A helical minibinder against a Helicobacter pylori type VII secretion protein

The binder covers a stretch of helical surface on its target, a type VII secretion protein from Helicobacter pylori. Phenylalanines and leucines form the middle of this surface, with polar and charged side chains along its borders. The binder has 72 residues and meets it with its first and third helices.

Target sequence: MSRVQMDTEEVREFVGHLERFKELLREEVNSLSNHFHNLESWRDARRDKFSEVLDNLKSTFNEFDEAAQEQIAWLKERIRVLEEDY

Starting binder sequence: MSSKEREIYASYTRIFFAVFFWKMNGGDEEELRRKLSSLPPEARLVALILVDALRASSSSSSRERERERERQ

Folding the sequences together gives this model.
Amino acid sequence: MSRVQMDTEEVREFVGHLERFKELLREEVNSLSNHFHNLESWRDARRDKFSEVLDNLKSTFNEFDEAAQEQIAWLKERIRVLEEDY
Amino acid sequence: MSSKEREIYASYTRIFFAVFFWKMNGGDEEELRRKLSSLPPEARLVALILVDALRASSSSSSRERERERERQ
């Protein structure tokens, strides 16, 4: 087993996990949003509160998706450089 | 999807929502970082990406400070 300061195989596995996780999370957030909007008869203060939480969740996910993609791109470039010098 | 992958993603999902709701309830970031320090390395990195995202999503604070300067 190669001993480098950065184990590119372990990093590549993490990148794959992060990519798949953010896509799964996107699907869950979208599904929750769709189910919420299909509750046409729910019209009380708790519905309004949940809508606010859901909006915050969507905004938070969008920022997470962007930050994760930046980290993914940086890690992929780092892997490419390390393997190219090989 | 393997059962190992399911456990990984379930763990990441729990962390994501725990961090999200901690911040929604006005939780202290320093206390949150202490709680996150016990996580396995991969899970800790996911949680740190989320903390950075929560800072970015509070960019309205930066705009509010900018509005305050415009008033002065």

All structures here are generated by a model, and all effects on binding are predicted from them rather than measured. Each step makes one or two substitutions in the working design, the best so far, and is compared with it.

The first step changes L to A at position 50, in the binder's third helix. The variant's predicted affinity for the target is much higher. Alanine still touches target F64, as leucine does, and binder F16 now also reaches target T60. The leucine may be too bulky for this spot, so that a methyl group lets the helices settle closer. A50 enters the working design.

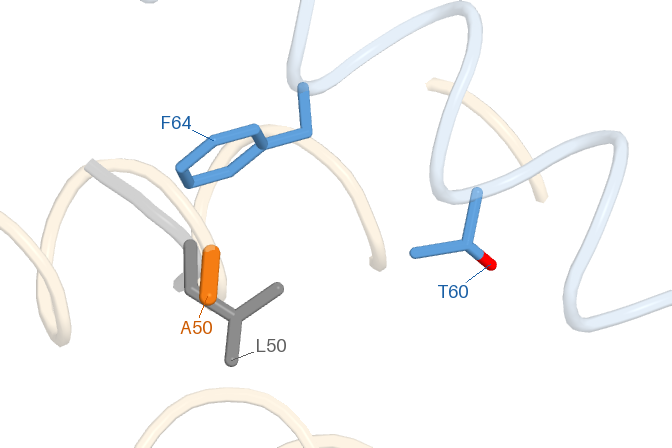
L to A at position 50 beside target T60 and F64, with the old side chain gray, the new one orange and the target's residues blue. The close-ups each come from a single predicted structure, whose polar contacts are dashed; the text counts only contacts that most of the models share.

Changing E to L at position 42, in the same helix, is expected to weaken the complex greatly. Both side chains lie against target F14, but binder V46 loses its own contact with that ring. Leucine might seem the better partner for phenylalanine, yet its branched end may sit less easily here than glutamate's slender chain and polar tip. E42 stays.

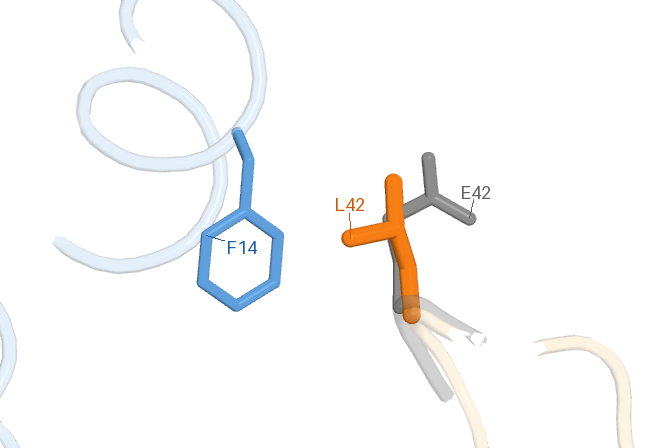
E to L at position 42, with target F14.

The next step pairs F to Y at position 17 with I to V at position 49. According to the model, binding decreases sharply. Tyrosine keeps the contact with target L57 but loses L25, while valine retains isoleucine's partners, target F64, A67, A68 and Q71. Binder Y12 gains target H17, but binder V46 and A56 part from target F64 and E63. A hydroxyl among leucines or a shorter filler beside F64 could each be responsible, and neither substitution is kept.

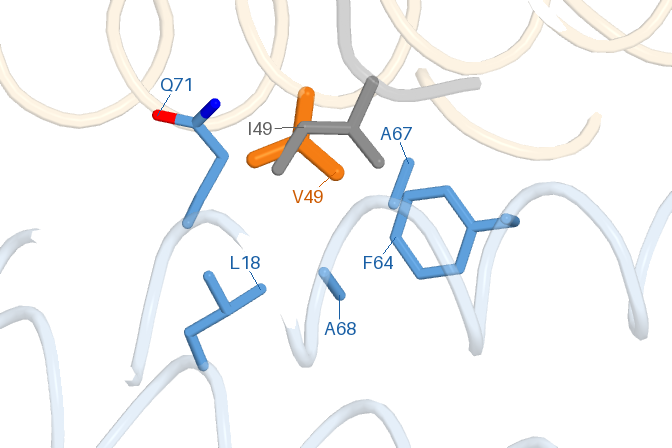
I to V at position 49, with target L18, F64, A67, A68 and Q71.

After I to L at position 8 and T to Y at position 13, both in the first helix, predicted binding deteriorates. L8 rests on target H17, which isoleucine only grazes. Y13 reaches well beyond threonine, lying against target F21, L24, L25 and E28 and forming a hydrogen bond to the backbone of L24. These added contacts do not explain the decline, and the pair is dropped.

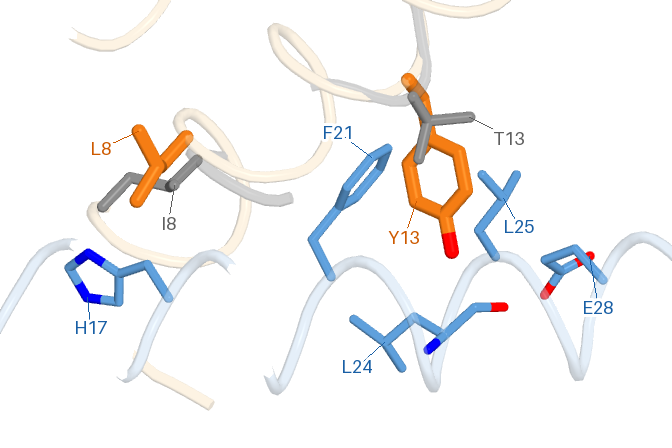
I to L at position 8 and T to Y at position 13, with target H17, F21, L24, L25 and E28.

The variant with E to S at position 42 and A to N at position 50 has much lower predicted affinity. Serine remains next to target F14 and asparagine next to target F64, while binder F20 loses target V53. An amide pressed against an aromatic ring may lack hydrogen-bond partners, and serine offers less surface than glutamate, but the two effects cannot be separated. The working design is unchanged.

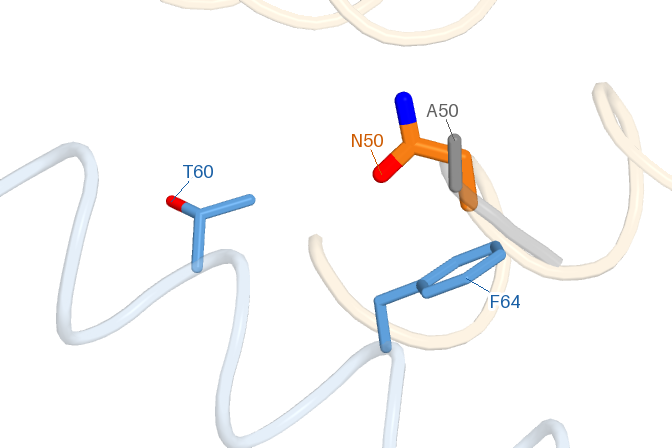
A to N at position 50, with target T60 and F64.

Together, I to M at position 8 and L to A at position 45 are expected to strengthen the complex. Methionine makes a fuller contact with target H17, and alanine stays against target F14. Around them, binder E42 gains a hydrogen bond to H17, binder V46 trades F14 for target F21, and binder I49 reaches target L18. This suggests a small reseating of the third helix, though neither substitution can be credited alone. Both are carried forward.

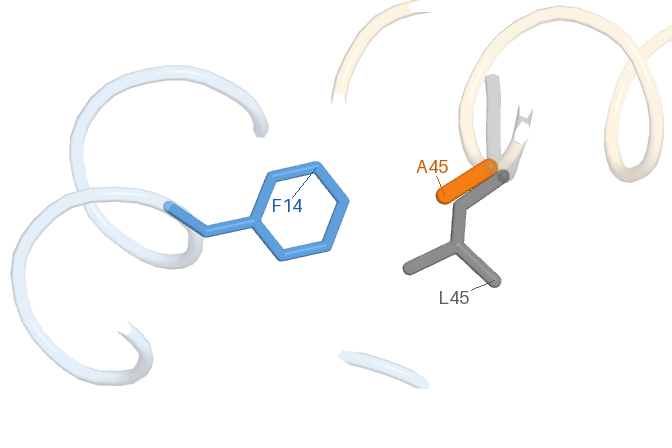
L to A at position 45, with target F14.

In the model, V to L at position 51 leaves binding essentially unaffected. Although this position lies in the third helix, neither side chain makes lasting contact with the target, so the extra carbon has nothing there to cover. The working design keeps valine.

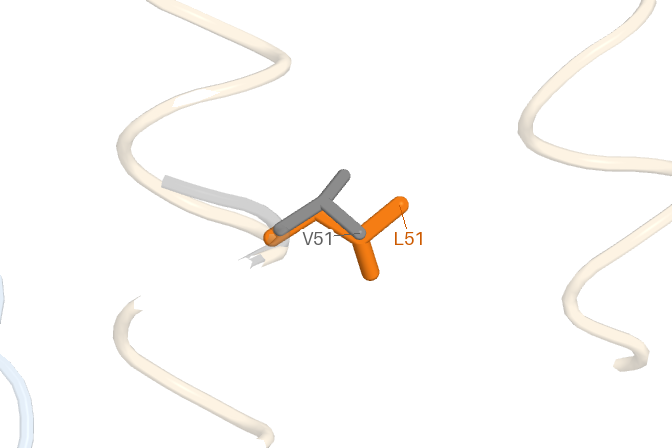
V to L at position 51, with no target residue near enough to be drawn.

With M to K at position 8 and Y to E at position 9, computed binding deteriorates markedly. Lysine only brushes target H17. Glutamate forms a salt bridge with target R20, but gives up the tyrosine's broad contact across target H17, R20, F21 and L24. The hydrogen bond from binder E42 to H17 and the contact of binder V46 with F21 also disappear. An exposed ion pair is probably poor compensation for so much lost packing, and M8 and Y9 remain.

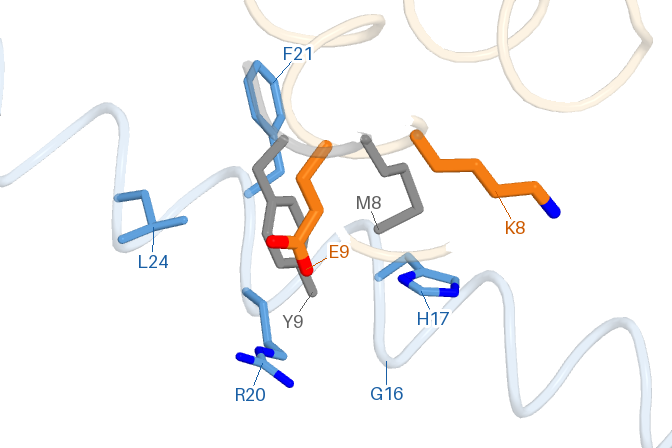
M to K at position 8 and Y to E at position 9, with target G16, H17, R20, F21 and L24.

The variant combining F to M at position 16 with A to N at position 53 has far lower predicted affinity. In the working design, binder F16 sits among target L25, L57, T60 and F64, and binder A53 lies against target E63 and F64. The model cannot place the variant reliably, so its contacts are unknown. Losing a central ring or crowding a close approach could each be the cause. Neither change is retained.

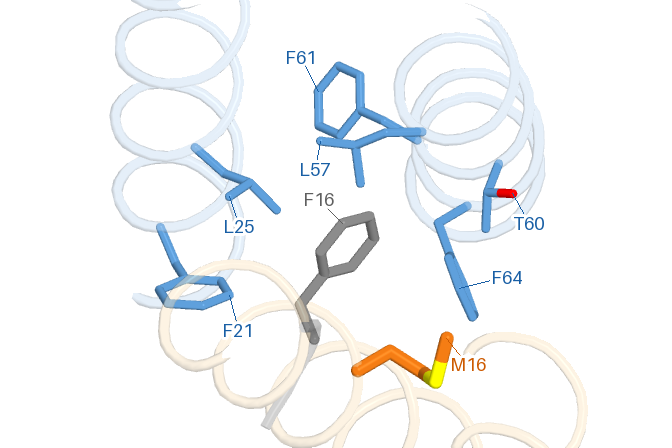
F to M at position 16, with target F21, L25, L57, T60, F61 and F64.

Changing L to V at position 54, in the third helix, is expected to make the complex stronger. Leucine presses against target T60, whereas valine hardly reaches it. Less contact thus accompanies the better prediction, perhaps because the shorter side chain relieves crowding, as alanine may at position 50. V54 joins the working design.

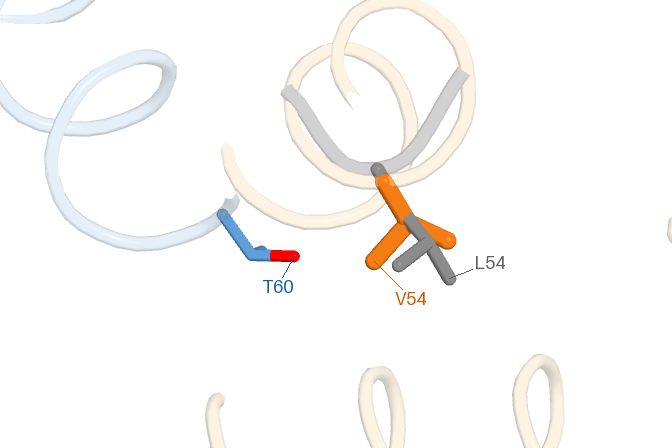
L to V at position 54, with target T60.

According to the model, F to I at position 16 with E to D at position 42 greatly decreases binding. Isoleucine touches target F21 and F64 but no longer L25, L57 or T60. Aspartate keeps target F14 but loses the hydrogen bond to target H17, which binder Y9 now bonds to instead. Binder M24 and V46 lose contacts with target N56 and F21, and binder S57 loses a hydrogen bond to target S59. Both replacements preserve chemical character while shortening reach, which may be what matters. The pair is discarded.

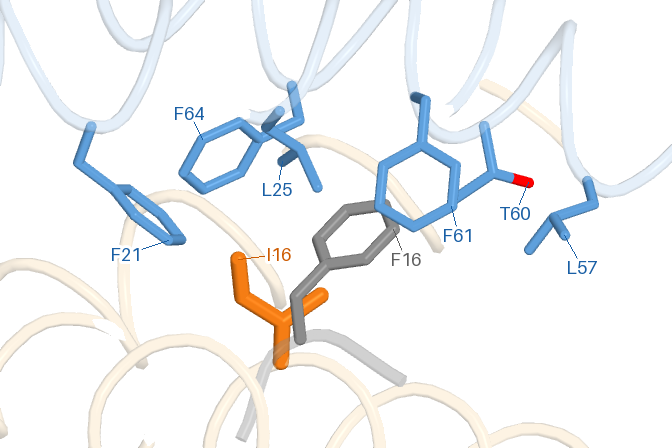
F to I at position 16, with target F21, L25, L57, T60, F61 and F64.

After P to R at position 41, early in the third helix, predicted binding remains comparable. Proline has no stable contact with the target, while arginine forms a salt bridge with target E10. At the rim, water competes for both charges, which may explain why the bridge adds so little. Proline stays.

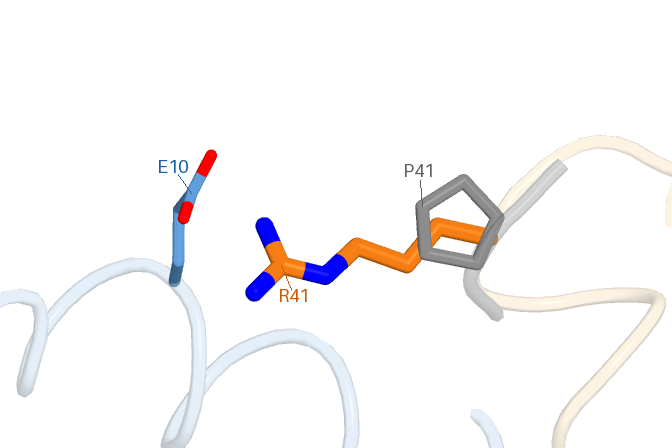
P to R at position 41, with target E10.

The variant with G to H at position 26 has similar predicted affinity. This residue sits in a binder loop, and neither glycine nor histidine engages the target consistently. The working design retains glycine.

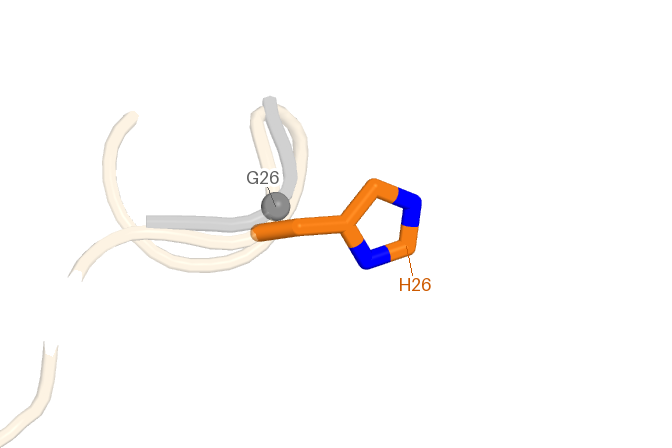
G to H at position 26, with no target residue within drawing range.

Changing S to A at position 57, in the third helix, is expected to leave the complex about as stable. Serine forms hydrogen bonds to target S59 and T60; alanine lies against both without them. Such bonds may be worth little more than the bonds to water that they replace. S57 is kept.

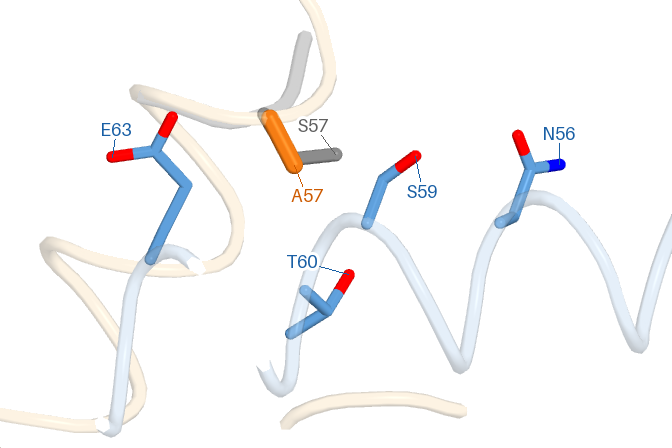
S to A at position 57, with target N56, S59, T60 and E63.

In the model, F to L at position 17 has little effect on binding. The binder's phenylalanine touches target L25 and L57, while leucine makes only glancing contact with L57. The ring therefore seems dispensable here. The earlier tyrosine variant also loses L25, so that lost contact alone is unlikely to explain its decline. The working design keeps F17.

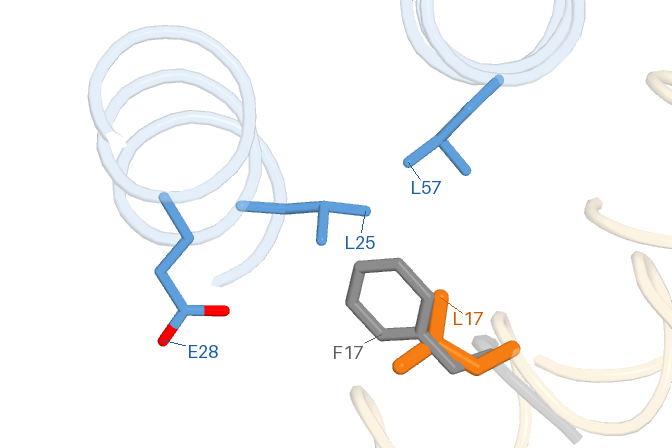
F to L at position 17, with target L25, E28 and L57.

Following F to Q at position 20, in the first helix, predicted binding deteriorates. The ring spreads over target V53, N56, L57 and T60. Glutamine exchanges this for a hydrogen bond to T60, and binder M24 loses target N56. A polar bond apparently cannot replace the cover that phenylalanine gives this partly nonpolar patch, and F20 stays.

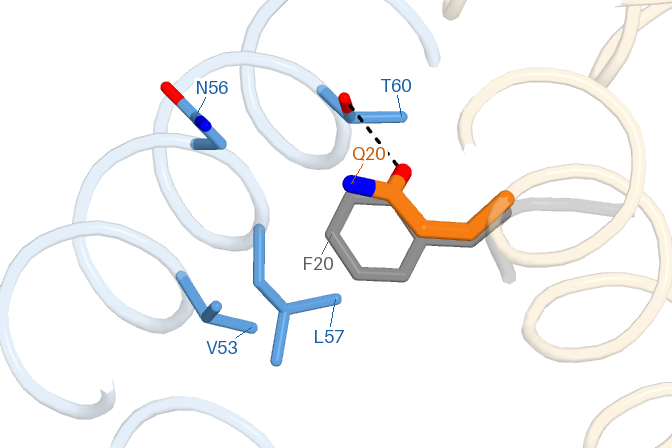
F to Q at position 20, with target V53, N56, L57 and T60.

The variant with M to S at position 24, a turn further along, has about the same predicted affinity. Methionine touches target N56, and serine makes no persistent contact. This edge of the interface seems to contribute little, which suggests that the preceding decline comes mainly from losing the ring. M24 is retained.

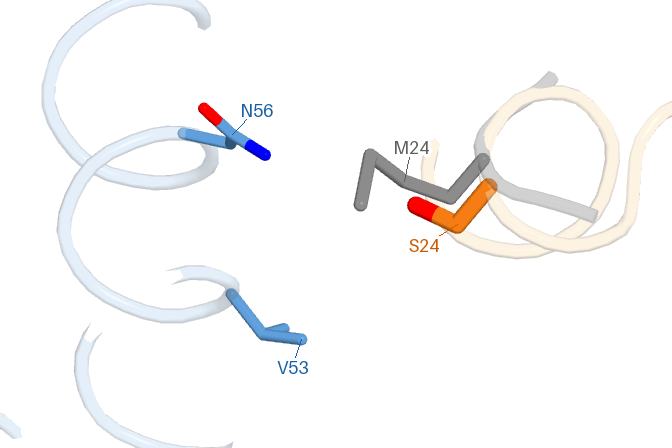
M to S at position 24, with target V53 and N56.

Changing E to F at position 64, far along the binder's third helix, is expected to leave the complex much as it is. Glutamate only skims target S59, and phenylalanine finds no steady partner. The working design keeps glutamate.

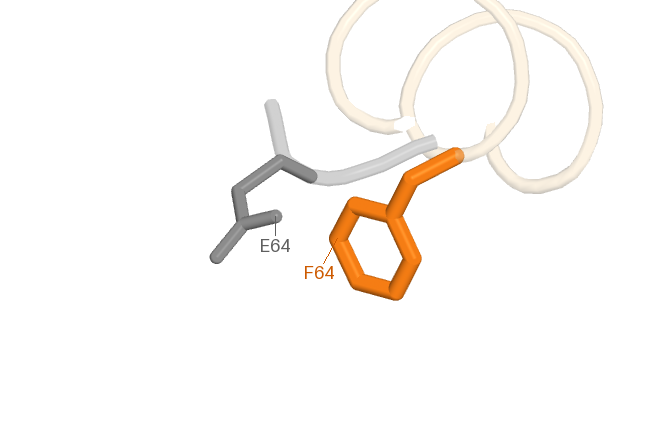
E to F at position 64, with the old binder laid onto the new pose and no target residue close enough to be drawn.

According to the model, F to N at position 16 decreases binding severely. No dependable pose emerges, so asparagine's contacts cannot be described. A small polar amide is presumably unable to fill the ring's place among target L25, L57, T60 and F64. This substitution is made alone, so it shows the importance of F16 that the paired methionine and isoleucine variants only suggest. F16 stays.

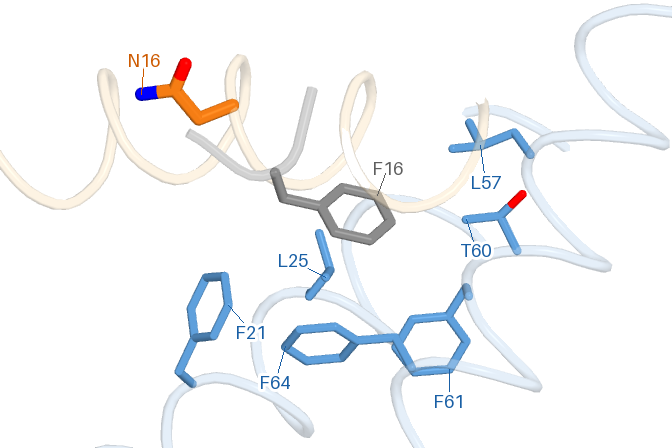
F to N at position 16, with the variant laid onto the earlier design's pose beside target F21, L25, L57, T60, F61 and F64.

The best design overall carries I to M at position 8, L to A at positions 45 and 50, and L to V at position 54. It is predicted to bind far better than the starting binder, and its interface is modelled with confidence.

Final binder sequence: MSSKEREMYASYTRIFFAVFFWKMNGGDEEELRRKLSSLPPEARAVALIAVDAVRASSSSSSRERERERERQ

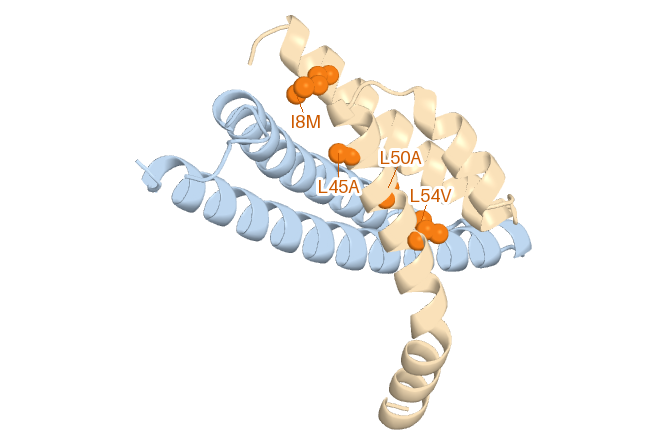
The whole final complex, with the target pale blue, the binder pale orange and the side chains that differ from the start as orange spheres.

The predictions favor a binder that brings aromatic rings to this target from its first helix: F16 among target L25, L57, T60 and F64, and F20 over target V53, N56 and L57. On evidence from paired substitutions, they also favor Y9 across target H17 to L24, with M8 beside H17. From the third helix they favor compact nonpolar side chains, A50 against target F64 and V54 near target T60, and less certainly A45 against target F14 and A53 near F64. Isoleucine at binder position 49 and glutamate at 42, which reaches both target F14 and H17, are best retained.

The changes to avoid are polar replacements for the rings at binder positions 16 and 20, and leucine at 42, 50 or 54. Binder positions 17, 24, 26, 41, 51, 57 and 64 each tolerate a substitution, and adding a salt bridge or hydrogen bond at the rim brings no evident gain. In these predictions, a close fit over the target's nonpolar center matters more than extra contacts around it.